The target is a bacterial MarR family EPS-associated transcriptional regulator, or possibly one domain of it: MEFSEKSFQILDALDRQEIFSQRQLAEHSGVSRSQVNYLLKRLFKKGLVKIKNFQNSPNKRAYLYLLTPKGAEAKSRLAVKFVRAKLEEYEGLRTVLAERLAAIEKKGHFRFIFVGPGNVKELMDSVVKERSLKLILAGHCKNLNDLKEINPESFDVALIFDDQPEGVNEIGESLRLPGNKILPLW

The starting design is a 63-residue helical minibinder: MNPFLRRLRAAARQSKTVDEFMDKLYEIATNEELADIFEGMSDDEFDEFNDIGEDVIDEYGNQ

Computed backbone of the complex, before any changes:
């Protein structure tokens, strides 16, 4: 079996806290209950996990799942792979965003309003700077309705980060903006 | 029925505390033996193993 992101999450949860059931392990690892069942059996088979022997223990809990020394070592090796995989996913996201923003600039759109959370704004700023794009942030709105308060002449395009795409169309029609002036960011 | 799970359910019925149940589990199998037993279990059987432990905790864990 390949070690996966989910195997790391399970081992990490076991290392950080006392776990007495598959339900708790699923909650603390963020891995689904069915995947916990499957992976936990395999981790036992590999000698990475064991059940604590409670002989003469005052602990009143039935099963306590523990990392073995081999399990702790495996978790440490998997931590690097986990972080590397997440960084690769992030770099892929930055590339897609950079291509999107470059295409907007190529159409002659330079002054933009961003609608969405501040962390996505920071990502956009970082990509614009990294790729030496000429785009300029003319304003930032947290909510789509705030766009109503912006002078339409002050920007070339509004870029929207919203998981409700029907709302974007409705606002564009309500403000009588051209379809090419209000766009989803992705 | 899985013979290990039958023994484990019997241990749960015979036990009045979590400590007593865990003592009986370790009389049935060592950790090395458990790893082999778990490998041979279906997903449903391993769920039953976990459910037995949770039922014992629910019955006696806060006494």

The site on the target combines hydrophobic and aromatic residues, including Phe44, Ile51, Ala62 and Tyr63, with polar and basic ones, including Gln22, Asn37, Lys41, Lys45 and Gln55. All structures and binding effects here come from computation, not experiment.

## Candidate 1

How would you characterise binding with D23S and F46Y? It is predicted to be impaired. Binder Phe46, in helix 4, originally rests against target Gln22, Asn37, Leu40, Lys41 and Phe44, while binder Asp23 has no lasting contact. The candidate cannot be placed reliably on the target. The added hydroxyl may fit poorly at position 46, but neither substitution is isolated.

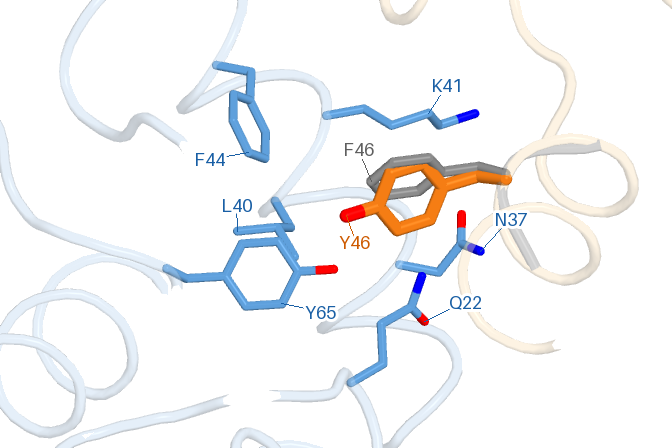
F46Y is overlaid on the earlier pose near target Gln22, Asn37, Leu40, Lys41 and Phe44, with the old side chain gray, the new orange and target residues blue. Here and below, any dashes link polar atoms that lie close in one sampled model; the text counts only contacts that most of the models share.

## Candidate 2

Does binding get worse or better with L25Y and N31D? Worse, the prediction says. Binder Leu25 originally grazes target Tyr63, and binder Asn31, in helix 3, hydrogen-bonds to the backbone of target Ile51. No convincing bound arrangement remains. Either tyrosine's bulk or the loss of asparagine's amide could be responsible.

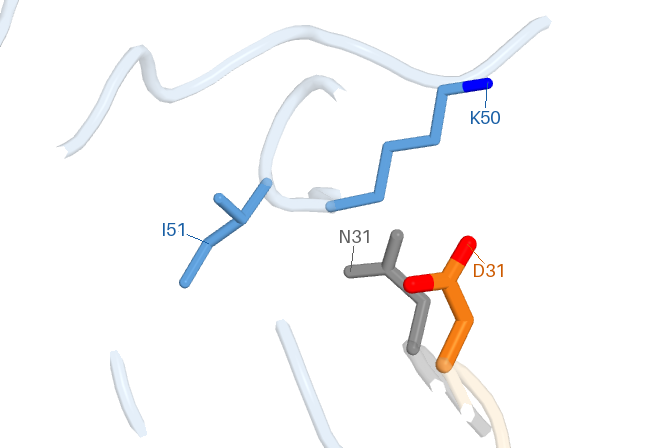
N31D is overlaid on the earlier pose beside target Lys50 and Ile51.

## Candidate 3

True or false: F46I would favor binding? False; it is predicted to disfavor it. Without the ring that lies between target Gln22 and the helix bearing Leu40, the binder's placement becomes uncertain. Isoleucine is also hydrophobic, so shape probably matters here.

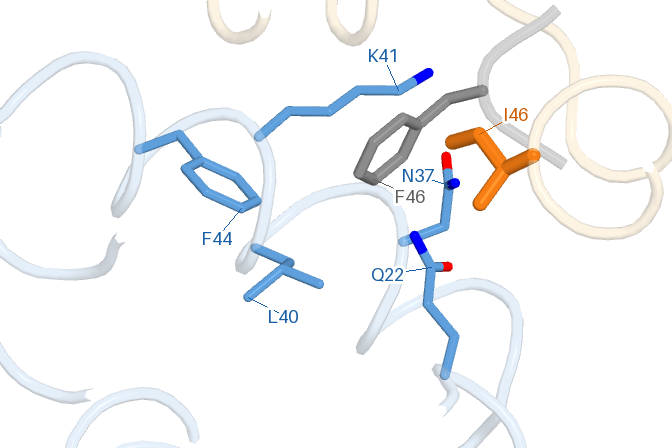
F46I is shown among target Gln22, Asn37, Leu40, Lys41 and Phe44.

## Candidate 4

If we swap in Y26F, does the binder hold on any differently? Yes, it is predicted to hold on better. Binder Tyr26, in helix 2, hydrogen-bonds to the backbone of target Ile51; phenylalanine instead nestles against target Ile51 and Asn53. Binder Asn31 also gains contact with target Lys50. Dropping the hydroxyl may let the ring settle more snugly. Y26F is carried forward.

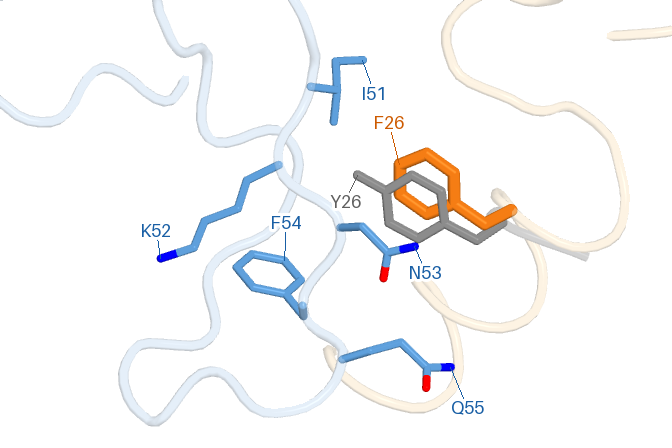
Y26F is shown beside the target stretch from Ile51 to Gln55.

## Candidate 5

What is the binding outcome of E39D? Predicted binding improves. Binder Glu39, in helix 3, lies against target Lys45 and forms a salt bridge with it. The shorter aspartate keeps the contact without the bridge, and binder Asn50 loses its hydrogen bond to target Tyr65. These losses do not explain the gain. E39D joins Y26F in the best design so far.

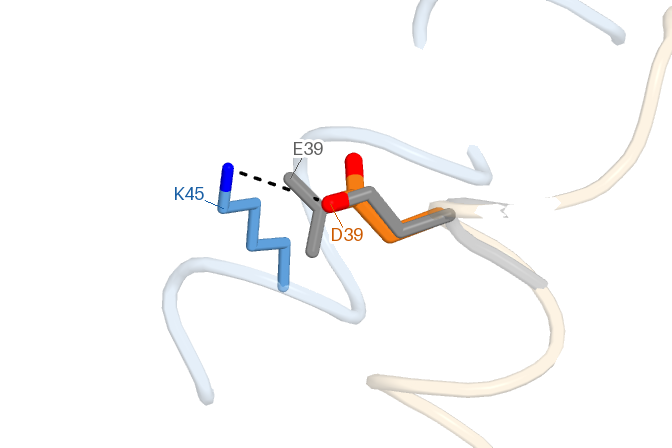
E39D is shown next to target Lys45.

## Candidate 6

Can you tell whether binding gets worse or better with L8A and F38Y? Far worse, by prediction. Binder Phe38, in helix 3, sits against target Phe44 and Ile51, while binder Leu8, in helix 1, only brushes target Tyr63. The candidate finds no dependable placement. A hydroxyl may be unwelcome on that hydrophobic patch, or alanine may weaken the binder's core.

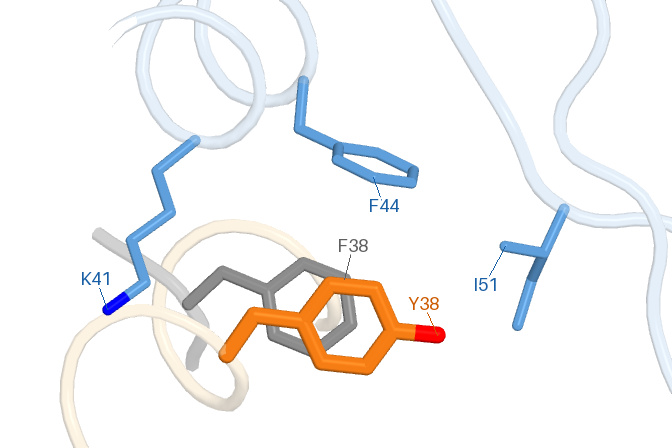
F38Y is shown with target Lys41, Phe44 and Ile51.

## Candidate 7

Is it true that V18D would favor binding? No; it is expected to disfavor it strongly. Binder Val18, in helix 2, fits against target Lys60 and Ala62, whereas aspartate only skims that loop. Binder Asn50 also loses a hydrogen bond to the backbone of target Gln22. Despite the positive charges nearby, this spot seems to need a nonpolar side chain.

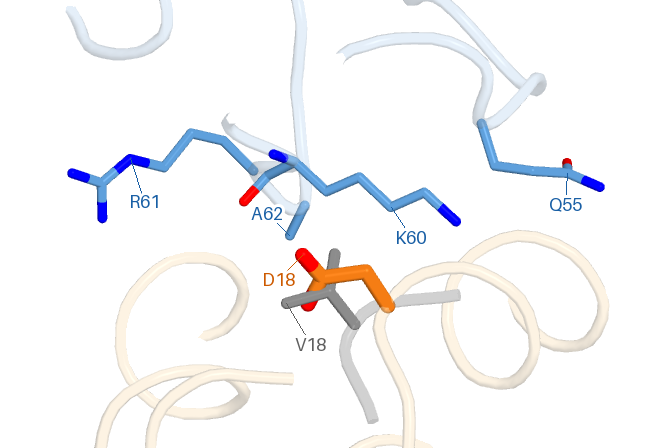
V18D is shown near target Gln55, Lys60, Arg61 and Ala62.

## Candidate 8

With N31S and Y60H, does the binder's hold change? Yes, its modelled hold is much weaker. Serine loses binder Asn31's contact with target Lys50 and its hydrogen bond to target Ile51, perhaps because it is too short. Binder position 60 makes no consistent contact before or after, which points toward N31S without proving it responsible.

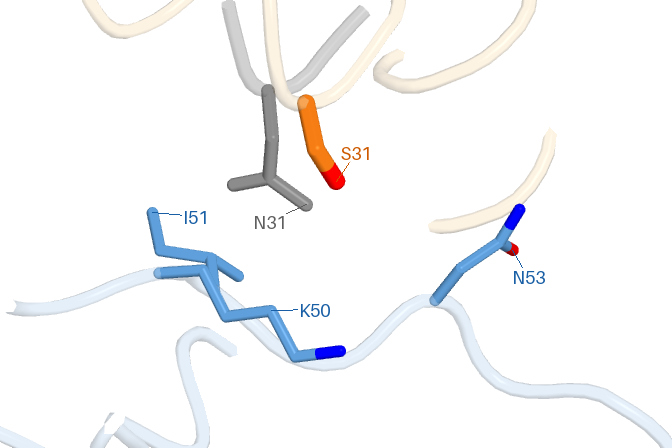
N31S is shown beside target Lys50, Ile51 and Asn53.

## Candidate 9

How does binding fare with A35L? It is predicted to be severely impaired. Binder Ala35, in helix 3, sets its methyl group against target Phe44; with leucine, no trustworthy complex emerges. There is probably too little room for a larger side chain.

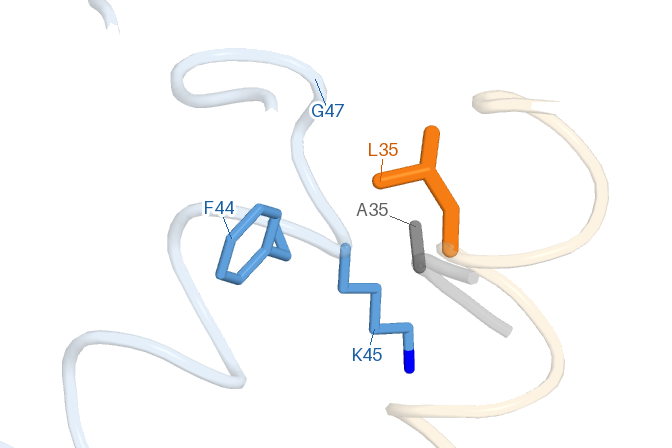
A35L is shown with target Phe44, Lys45 and Gly47.

## Candidate 10

Will binding be worse or better with F49V? Much worse, as computed. Binder Phe49, in helix 4, spans target Ile51 and Tyr63, and its backbone hydrogen-bonds to the latter. Valine keeps none of this, and binder Phe21, Met22 and Leu25 also lose their packing against target Tyr63. The large ring appears to organise a whole hydrophobic cluster.

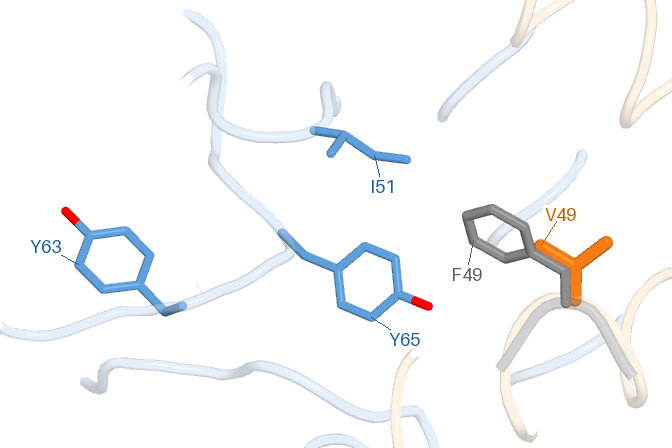
F49V is shown among target Ile51, Tyr63 and Tyr65.

## Candidate 11

True or false: D19V with D43P would favor binding? True, according to the prediction. In binder helix 2, Val19 lies against target Gln55, which aspartate hardly reaches. Binder Pro43 keeps the backbone hydrogen bond to target Asn37 but gives up aspartate's packing there and its salt bridge with target Lys41.

Binder Phe38 gains contact with that lysine, and the backbone of binder Phe46 bonds to target Gln22, although binder Glu54 loses its salt bridge with target Arg23. Valine may add useful packing, and proline may suit the start of helix 4, but their effects cannot be separated. Both enter the best design so far.

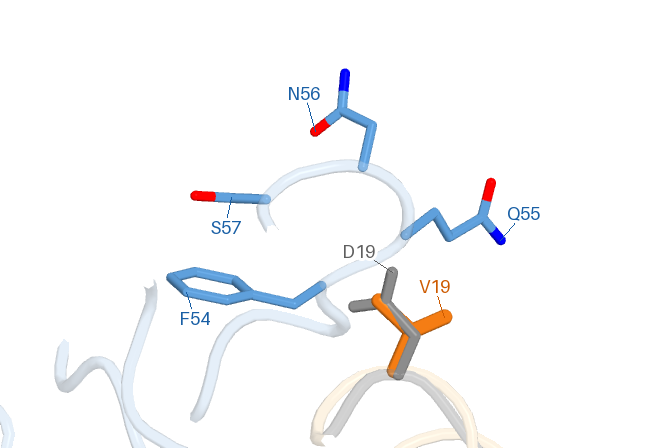
D19V is shown beside target Phe54, Gln55, Asn56 and Ser57.

## Candidate 12

If we put A35L into this updated design, does it hold on differently? Yes, it is predicted to lose much of its hold. Replacing the alanine against target Phe44 again leaves the placement unresolved, consistent with a persistent lack of space.

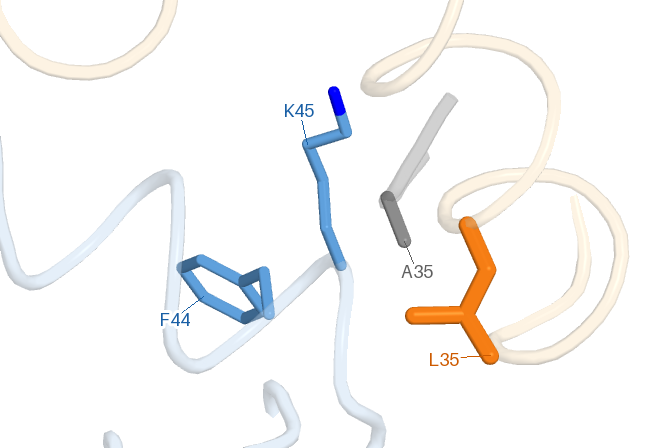
A35L is shown next to target Phe44 and Lys45.

## Candidate 13

How would you describe binding with F21L and E54L? Greatly impaired, in the model. Binder Phe21, in helix 2, meets target Ala62 and Tyr63; leucine loses both. In helix 4, binder Glu54 hydrogen-bonds to target Ser21, whereas leucine merely grazes target Ala62. Aromatic packing and a polar contact vanish together, so either could matter.

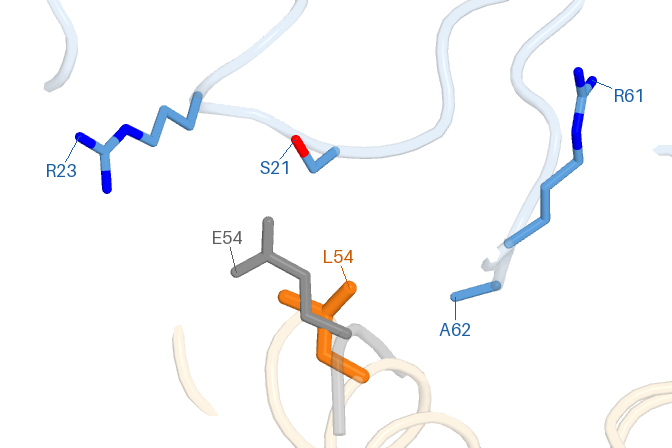
E54L is shown near target Ser21, Arg23, Arg61 and Ala62.

## Candidate 14

With N31D alone, would you expect binding to get worse or better? Far worse, the computation suggests. Aspartate scarcely meets target Lys50 and loses the hydrogen bond to the backbone of target Ile51. Binder Phe26 also slips from target Ile51 and Lys52. Asparagine probably supplies a donor at a suitable distance: aspartate's side chain has none, and serine's may fall short.

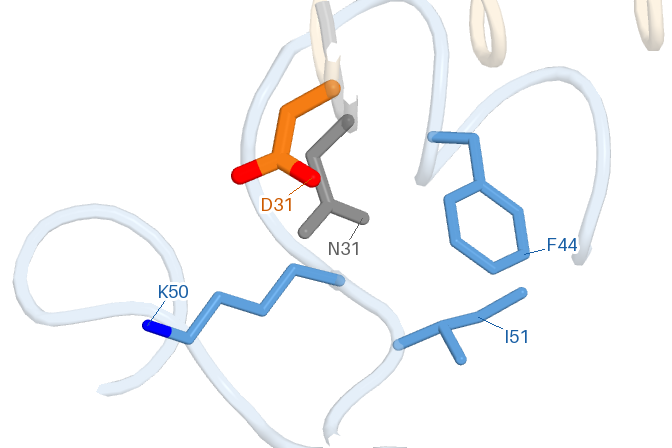
N31D is shown with target Phe44, Lys50 and Ile51.

## Candidate 15

Is it true that F46L would favor binding? No; predicted binding falls sharply. Binder Phe46 fits among target Gln22, Asn37, Leu40 and Lys41, while the leucine candidate has no well-defined placement. Together with the isoleucine and tyrosine candidates, this suggests a preference for a flat, unsubstituted ring.

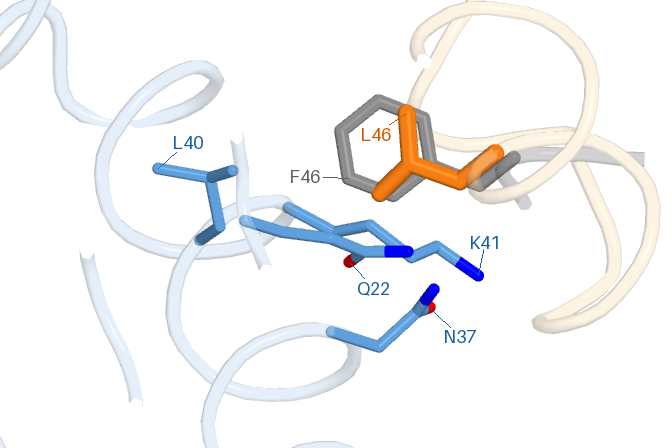
F46L is shown among target Gln22, Asn37, Leu40 and Lys41.

## Candidate 16

Does swapping in G53A alter the binder's hold? Yes, it is expected to loosen. Binder Gly53, in helix 4, lightly touches target Ala62 and Tyr63. Alanine reaches target Leu64, and some contacts form elsewhere, but binder Val18 and Val19 lose their packing against the target loop. The added methyl may nudge the binder out of position.

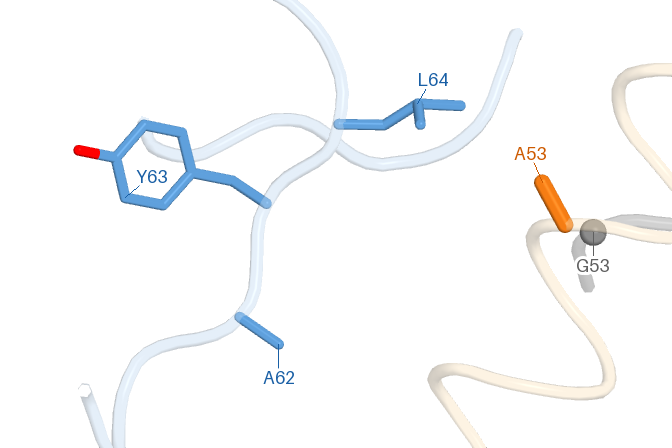
G53A is shown beside target Ala62, Tyr63 and Leu64.

## What the predictions favor

The best design overall carries D19V, Y26F, E39D and D43P. Its interface is confidently modelled, and it is predicted to bind far better than the start.

Its sequence is: MNPFLRRLRAAARQSKTVVEFMDKLFEIATNEELADIFDGMSPDEFDEFNDIGEDVIDEYGNQ

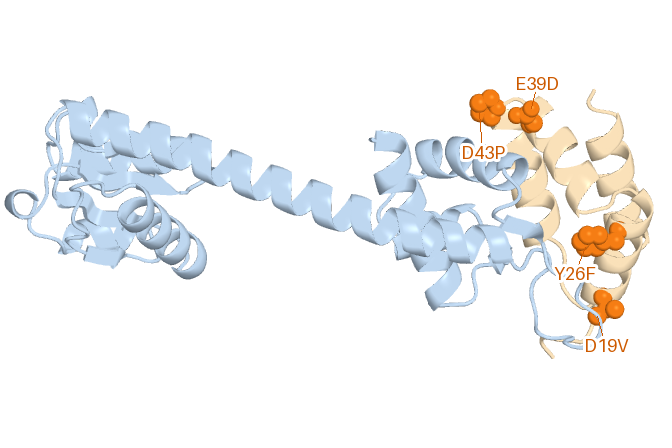
The final complex shows the target in pale blue, the binder in pale orange and side chains that differ from the start as orange spheres.

The predictions favor an interface built on phenylalanines. Binder Phe46 fits between target Gln22 and Leu40, binder Phe49 spans target Ile51 and Tyr63, and binder Phe26 covers target Ile51 to Asn53. Binder Phe21 and Phe38 also appear worth keeping, though that evidence comes from paired substitutions.

Around these rings, the favored binder has nonpolar Val18 against target Lys60 and Ala62, the Asn31 amide at the backbone of target Ile51, and the short Asp39 beside target Lys45. Binder Ala35 and Gly53 stay small, and Val19 and Pro43 are favored as a pair.

The predictions argue against replacing the central rings with branched side chains, enlarging binder positions 35 or 53, or putting aspartate at 18 or 31. Although the site is rich in positive charge, close fit appears to count for more than added acids or preserving every salt bridge.